Student: The target is the citrate lyase acyl carrier protein from Phascolarctobacterium: MVFHGSESACGTNSKGDAIVTIEITKKDGIQIEIVSKVLKKYGESIKESVLEILHAFKIENANVLVEDFGALDFVIRARTETAVRRNLALKEA

The starting nanobody is: QVQLVESGGGLVQVGGSLRLSCVVSGSIGRTYIIGWYRQAPGKRREMVADIFSSGRTDYAGSVKGRFTISRDNAKKTSYLQMNNVKPEDTGVYYCRLFSNRSYWGQGTQVTVSS

This is the structural model for those sequences.
């Protein structure tokens, strides 16, 4: 995933966590890349958790990288929300 | 190549019931959110209900308790059951699929008559 210098992130590489990096964009829809050190069966669940947050914030265009270290869905949602709020604050500045 | 087709709209009397369907065709992944929206003449399109892949739902306050959204993943279809309809429910109803972008159907007209 290539970012263009206006991304924000939340999370750590600790076991049971994830690092979510988001750059809200103006076009080309939602691009989600998931890098997981654990079972691939969680990839769709991670994608849905990210989409839930983007939907709640009415975000139609973004680049999202999820580096997963075994996070449960609620952790993914929490990190995603914080990353979104940080990116929105950055773009208002 | 993702296409959404709504059906089931029409004329319904106040207090009546109507069921809308949205059929999704084309290549989509397994993870997407389906929503129903409506637009009355001269007004902005507003959210009515959402259903997530998990089966979790969310409703606008004005329809909660009267409308039920559901999905059949095998048929790639969403349903909106509209019960105890009111004149304010009149409008064009659209289904939306949110995945890598928003996809919208053409809309189906619902008209509530007294």
């Amino acid at each position: 995933m290539v970012f263009h210098g206006s991304e924000s992130a939340c999370g750590t590489n600790s076991k049971g966590d994830a690092i979510v990096t988001i750059e809200i964009t103006k076009k080309d829809g939602i691009q989600i890349e998931i890098v997981s050190k654990v079972l691939k069966k969680y990839g769709e669940s991670i994608k849905e958790s990210v989409l839930e947050i983007l939907h709640a914030f009415k975000i139609e265009n973004a680049n999202v990288l999820v580096e997963d270290f075994g996070a449960l869905d609620f952790v993914i949602r929490a990190r995603t929300e914080t990353a979104v709020r940080r990116n929105l604050a950055l773009k208002e500045a | 190549q993702v296409q959404l087709v709504e059906s089931g709209g029409g004329l319904v009397q106040v207090g009546g019931s109507l069921r809308l369907s949205c059929v999704v065709s084309g290549s989509i992944g397994r993870t997407y959110i389906i929503g129903w929206y409506r637009q009355a003449p001269g007004k902005r399109r507003e959210m009515v209900a959402d259903i997530f892949s998990s089966g979790r739902t969310d409703y606008a306050g004005s329809v909660k308790g009267r409308f039920t959204i559901s999905r059949d993943n095998a048929k790639k279809t969403s349903y909106l059951q509209m019960n105890n309809v009111k004149p304010e429910d009149t409008g064009v109803y659209y289904c939306r699929l949110f995945s890598n972008r928003s996809y919208w159907g053409q809309g189906t007209q619902v008209t509530v008559s007294s």

Tutor: Every structure and outcome here is a computed prediction, with no lab measurement behind it.

Student: Numbering each chain sequentially, should the binder's S102N be considered a gain-of-binding variant?

Tutor: No, it is predicted to lose binding. S102, in CDR3, hydrogen-bonds to the target's E60. Asparagine could do so too, but this candidate has no reliable modelled pose, so the cause is unclear.

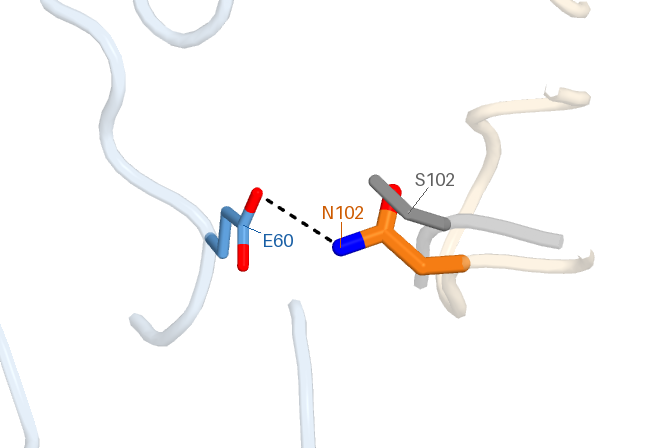
S102N beside the target's E60, with the old side chain gray, the new one orange and target residues blue. These views use one predicted model apiece and draw its polar contacts as dashes; the text goes by what most predictions agree on, which may be fewer bonds.

Student: Does S99R reduce the binder's affinity?

Tutor: Yes, predicted affinity falls. S99, in CDR3, only grazes the target's I30 and L51, and with arginine no convincing complex emerges. A long, charged side chain may suit those hydrophobic neighbours poorly.

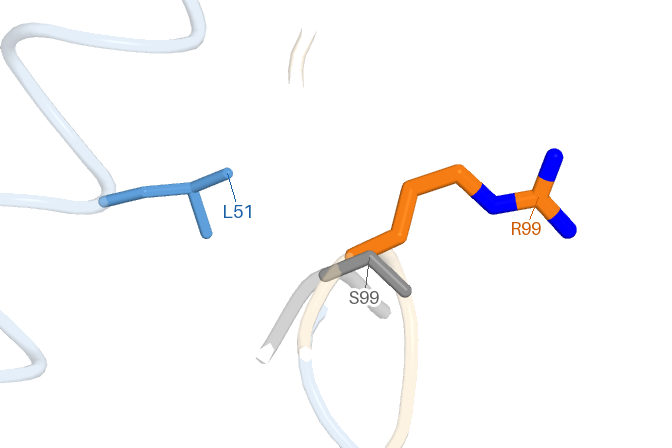
S99R near the target's L51.

Student: With N100W, does the binder become less sticky?

Tutor: Yes, less sticky in the prediction. N100, also in CDR3, makes a backbone-to-backbone hydrogen bond with the target's I30. Tryptophan could keep that bond in principle, yet the pose becomes uncertain, for reasons the contacts don't reveal.

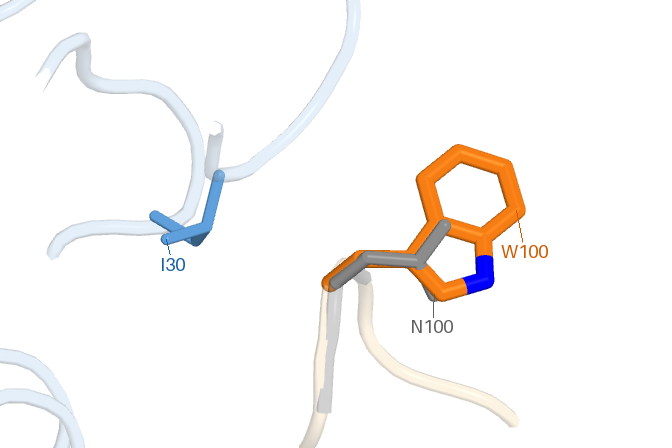
N100W near the target's I30.

Student: How would you characterise T31V, F98Y and S102N together?

Tutor: Predicted binding improves, making this the best design so far. In CDR1, V31 gives up threonine's hydrogen bond to the target's E44 but rests against E44, K47 and E48. In CDR3, Y98 keeps phenylalanine's packing against the target's I30, L51, L54 and H55, and adds hydrogen bonds to the backbone of H55 and I59, as a hydroxyl allows. N102 bonds to and lies against the target's E60.

Elsewhere, the binder's N100 gains a hydrogen bond to the target's K47, while its R96 loses one to H55. No single change can take the credit, and S102N alone scored worse.

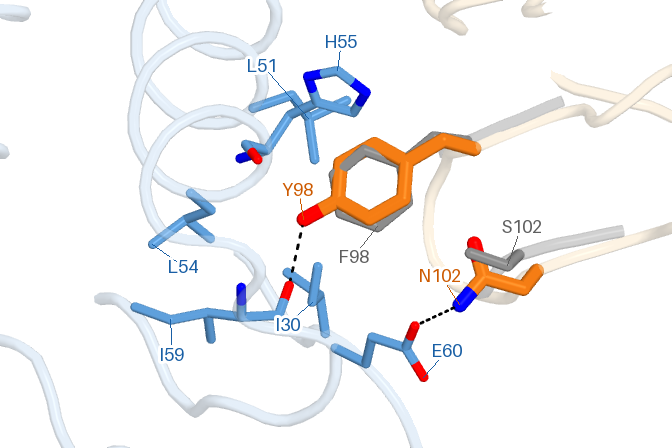
F98Y and S102N among the target's I30, L51, L54, H55, I59 and E60.

Student: Is R30H with R56Y and N100M a gain-of-binding variant?

Tutor: No, predicted binding drops sharply, with no dependable pose. The binder's R30 in CDR1 and R56 in CDR2 form salt bridges with the target's E44 and E52, respectively, and methionine cannot replace N100's polar link to K47. Losing these may be costly, but their effects can't be separated.

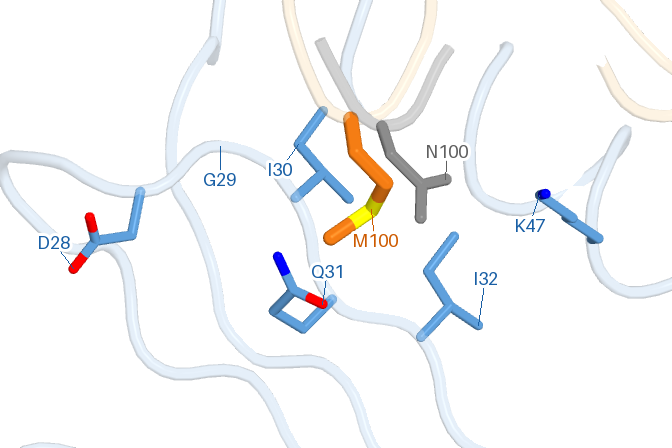
N100M, laid onto the earlier pose, near the target's I30, I32 and K47.

Student: Does D58N lower affinity?

Tutor: No, it raises predicted affinity and is carried forward. Neither residue at this CDR2 position makes lasting contact with the target, though the binder's S54 gains a hydrogen bond to the target's E48. Shedding a negative charge may help against a glutamate-rich surface, but the contacts don't establish that.

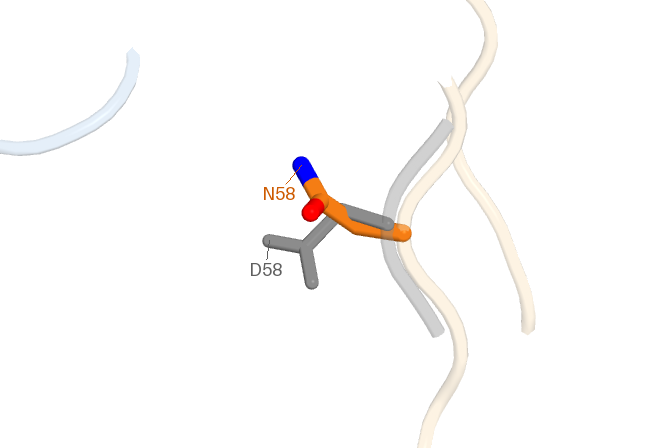
D58N, with no target residue close enough to be drawn.

Student: Does F52I make the binder less sticky?

Tutor: No, it is modelled as stickier and becomes the best design so far. F52, in CDR2, lies against the target's E48 and E52, while isoleucine touches only E48. The binder's D50 loses its hydrogen bond to the target's H55, and its R56 comes near the target's similarly charged R77. None of that explains a gain, though a large hydrophobic ring may be unwelcome beside glutamates.

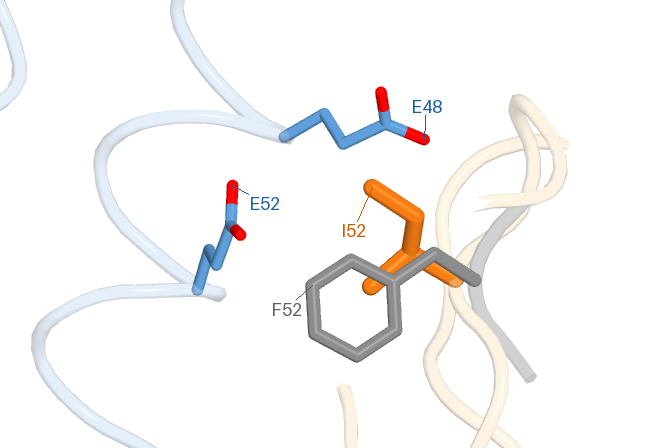
F52I beside the target's E48 and E52.

Student: What is the binding outcome of Y98W?

Tutor: Predicted binding is severely impaired. The binder's Y98 nestles against the target's I30, L51, L54 and H55, and now hydrogen-bonds to the backbone of L54, H55 and I59. Tryptophan yields no credible pose, perhaps because it is wider and lacks the hydroxyl.

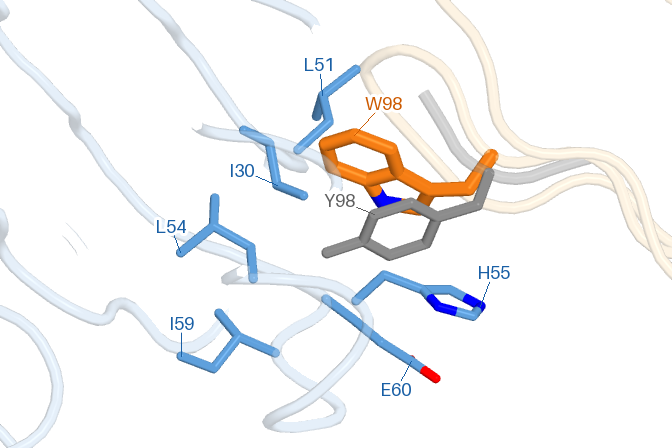
Y98W, laid onto the earlier pose, among the target's I30, L51, L54, H55 and I59.

Student: Should R30Y, S53T and S99T together count as a gain?

Tutor: No, the candidate is predicted to lose binding. The binder's Y30 only brushes the target's E44, where arginine made a salt bridge. T53, in CDR2, keeps serine's backbone bond to the target's E48, and T99 remains in glancing contact. The binder's D50 trades packing for a hydrogen bond with the target's H55, and its Y98 loses the bond to L54. The missing salt bridge is a plausible cause, though it isn't isolated.

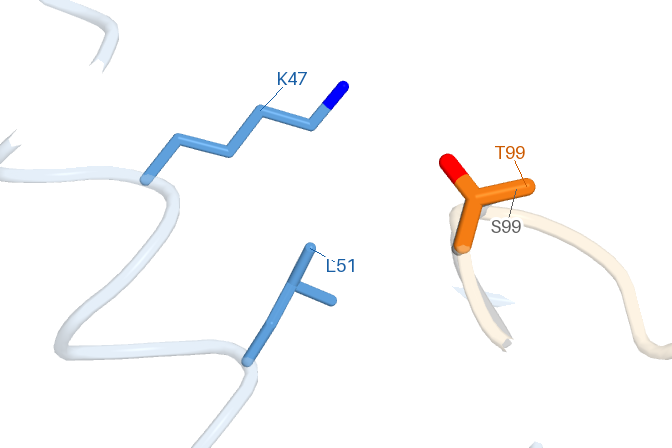
S99T near the target's K47 and L51.

Student: Do R30N, V31I and S99I together reduce affinity?

Tutor: Yes, the computed loss is large, and the pose is unresolved. The binder again gives up its salt bridge to the target's E44. The isoleucines add bulk where valine met the target's E44, K47 and E48 and serine skimmed I30 and L51. Any of these could contribute.

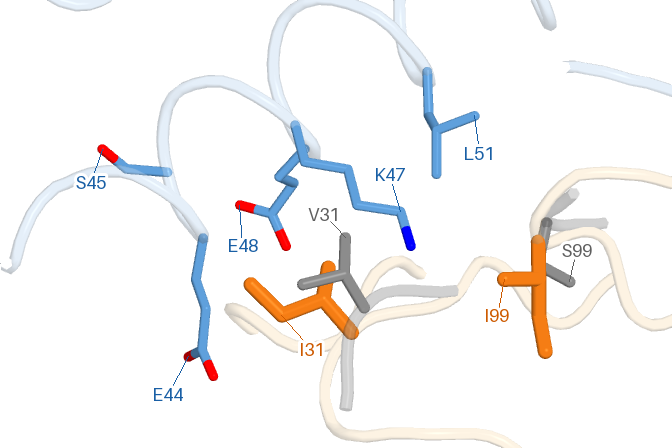
V31I and S99I, laid onto the earlier pose, near the target's E44, K47, E48 and L51.

Student: With N100Y, is the binder less sticky?

Tutor: No, it is predicted to be about equally sticky, so N100 stays. Tyrosine keeps the backbone bond to the target's I30 and swaps the hydrogen bond to K47 for packing against I30 and I32, apparently an even trade. So a ring can fit here, despite tryptophan's result in the starting design.

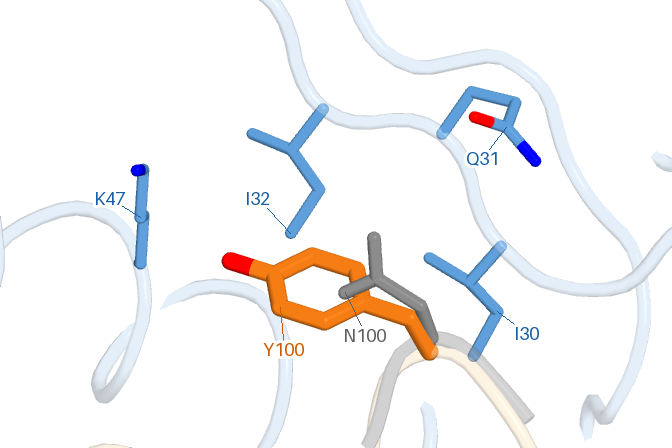
N100Y near the target's I30, Q31, I32 and K47.

Student: How does binding fare with N102Y?

Tutor: It is greatly impaired in the model. Asparagine's contact with the target's E60 is gone, tyrosine leans on G29 and I30 instead, and the pose shifts. The binder's V31 loses its hold on the target's E44, K47 and E48, while its Y32 meets K47 and E48 and its R30 pairs with E48. The ring seems not to fit the earlier arrangement.

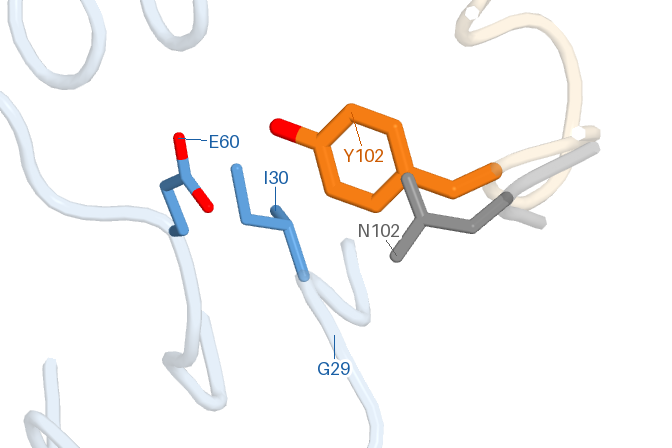
N102Y with the target's G29, I30 and E60, the old binder laid onto the new pose.

Student: Is R56E a gain-of-binding variant?

Tutor: No, the predicted loss is large, leaving no trustworthy pose. The binder's R56 pairs with the target's E52 while sitting near its positive R77. Glutamate might suit R77, but turning attraction to E52 into repulsion probably matters more.

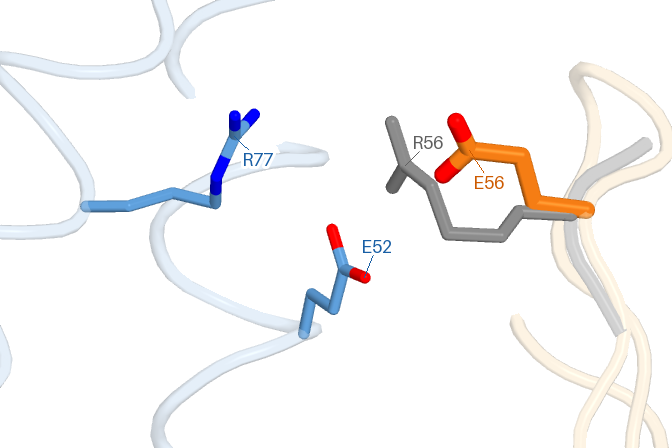
R56E, laid onto the earlier pose, near the target's E52 and R77.

Student: Does S54E reduce affinity?

Tutor: Yes, predicted affinity falls steeply. S54, in CDR2, hydrogen-bonds to the target's E48 through backbone and side chain. Glutamate loses those bonds and brings negative charge close to the target's E48 and D73, so repulsion is likely. The binder's Y98 also loses its bond to L54, and new bonds from its S53 and D50 to the target's E48 and H55 don't compensate.

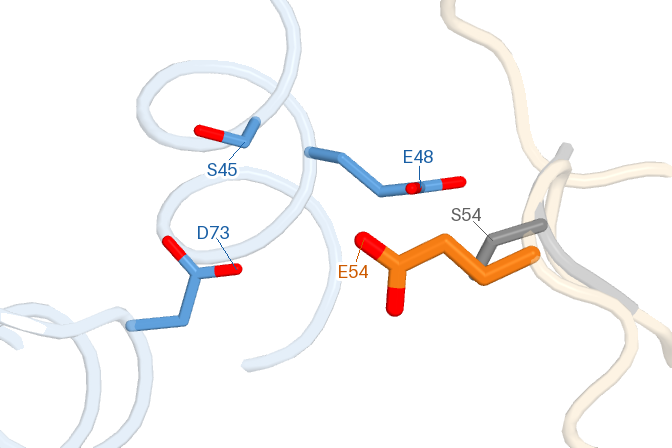
S54E near the target's S45, E48 and D73.

Student: Does I52G leave the binder less sticky?

Tutor: No, it is predicted to be stickier and is carried forward. Isoleucine rested on the target's E48, which glycine scarcely reaches, and the binder's I33 in CDR1 now contacts the target's E52. From phenylalanine to isoleucine to glycine, each reduction helps, suggesting that less bulk lets neighbouring residues settle against this helix.

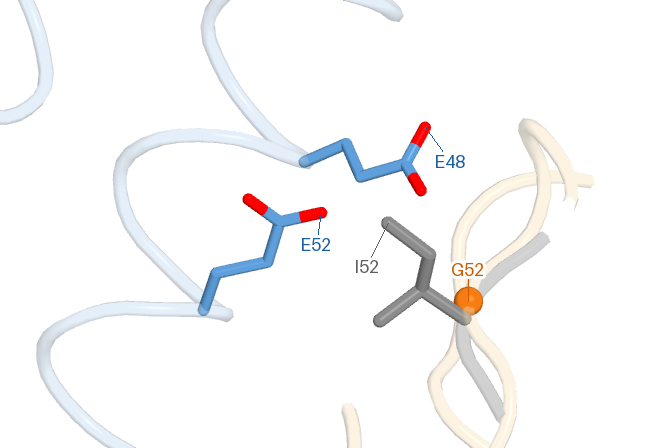
I52G beside the target's E48 and E52.

Student: How would you characterise Y98Q?

Tutor: Predicted binding is heavily impaired, with no settled pose. Glutamine can form hydrogen bonds, but probably cannot match the ring's fit against the target's I30, L51, L54 and H55, or its reach to the backbone there.

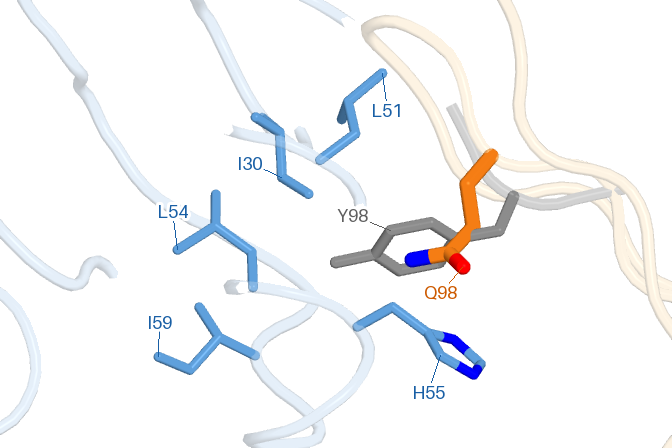
Y98Q, laid onto the earlier pose, among the target's I30, L51, L54, H55 and I59.

Student: Which design is best overall?

Tutor: The one carrying T31V, F52G, D58N, F98Y and S102N. It has a confidently modelled interface and is predicted to bind far better than the start: QVQLVESGGGLVQVGGSLRLSCVVSGSIGRVYIIGWYRQAPGKRREMVADIGSSGRTNYAGSVKGRFTISRDNAKKTSYLQMNNVKPEDTGVYYCRLYSNRNYWGQGTQVTVSS

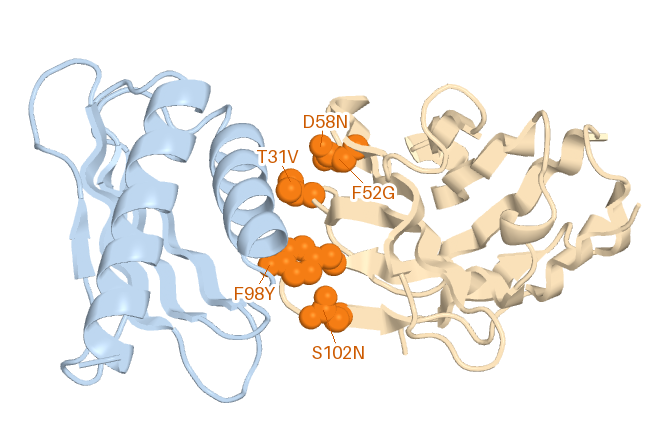
The final complex, with the target pale blue, the binder pale orange and side chains that differ from the start as orange spheres.

Student: What does this target want from a binder?

Tutor: The predictions favor tyrosine at binder position 98, filling the target's I30, L51, L54 and H55 patch and bonding to nearby backbone. Around it, they favor arginines at binder positions 30, 56 and 96, facing the target's E44, E52 and E60. The support is clearest for 56, since 30 changes only in combinations and 96 is untested.

The binder's V31 and I33 supply compact packing along the target's helix, and its S53 and S54 hydrogen-bond to E48. Binder position 100 pairs its backbone with the target's I30 and accepts asparagine or tyrosine. Position 102 suits a modest polar residue beside the target's E60, position 52 does best with glycine, and 58 prefers asparagine to aspartate.

The predictions argue against glutamate at binder positions 54 and 56, tryptophan or glutamine at 98, arginine at 99, tryptophan at 100 and tyrosine at 102.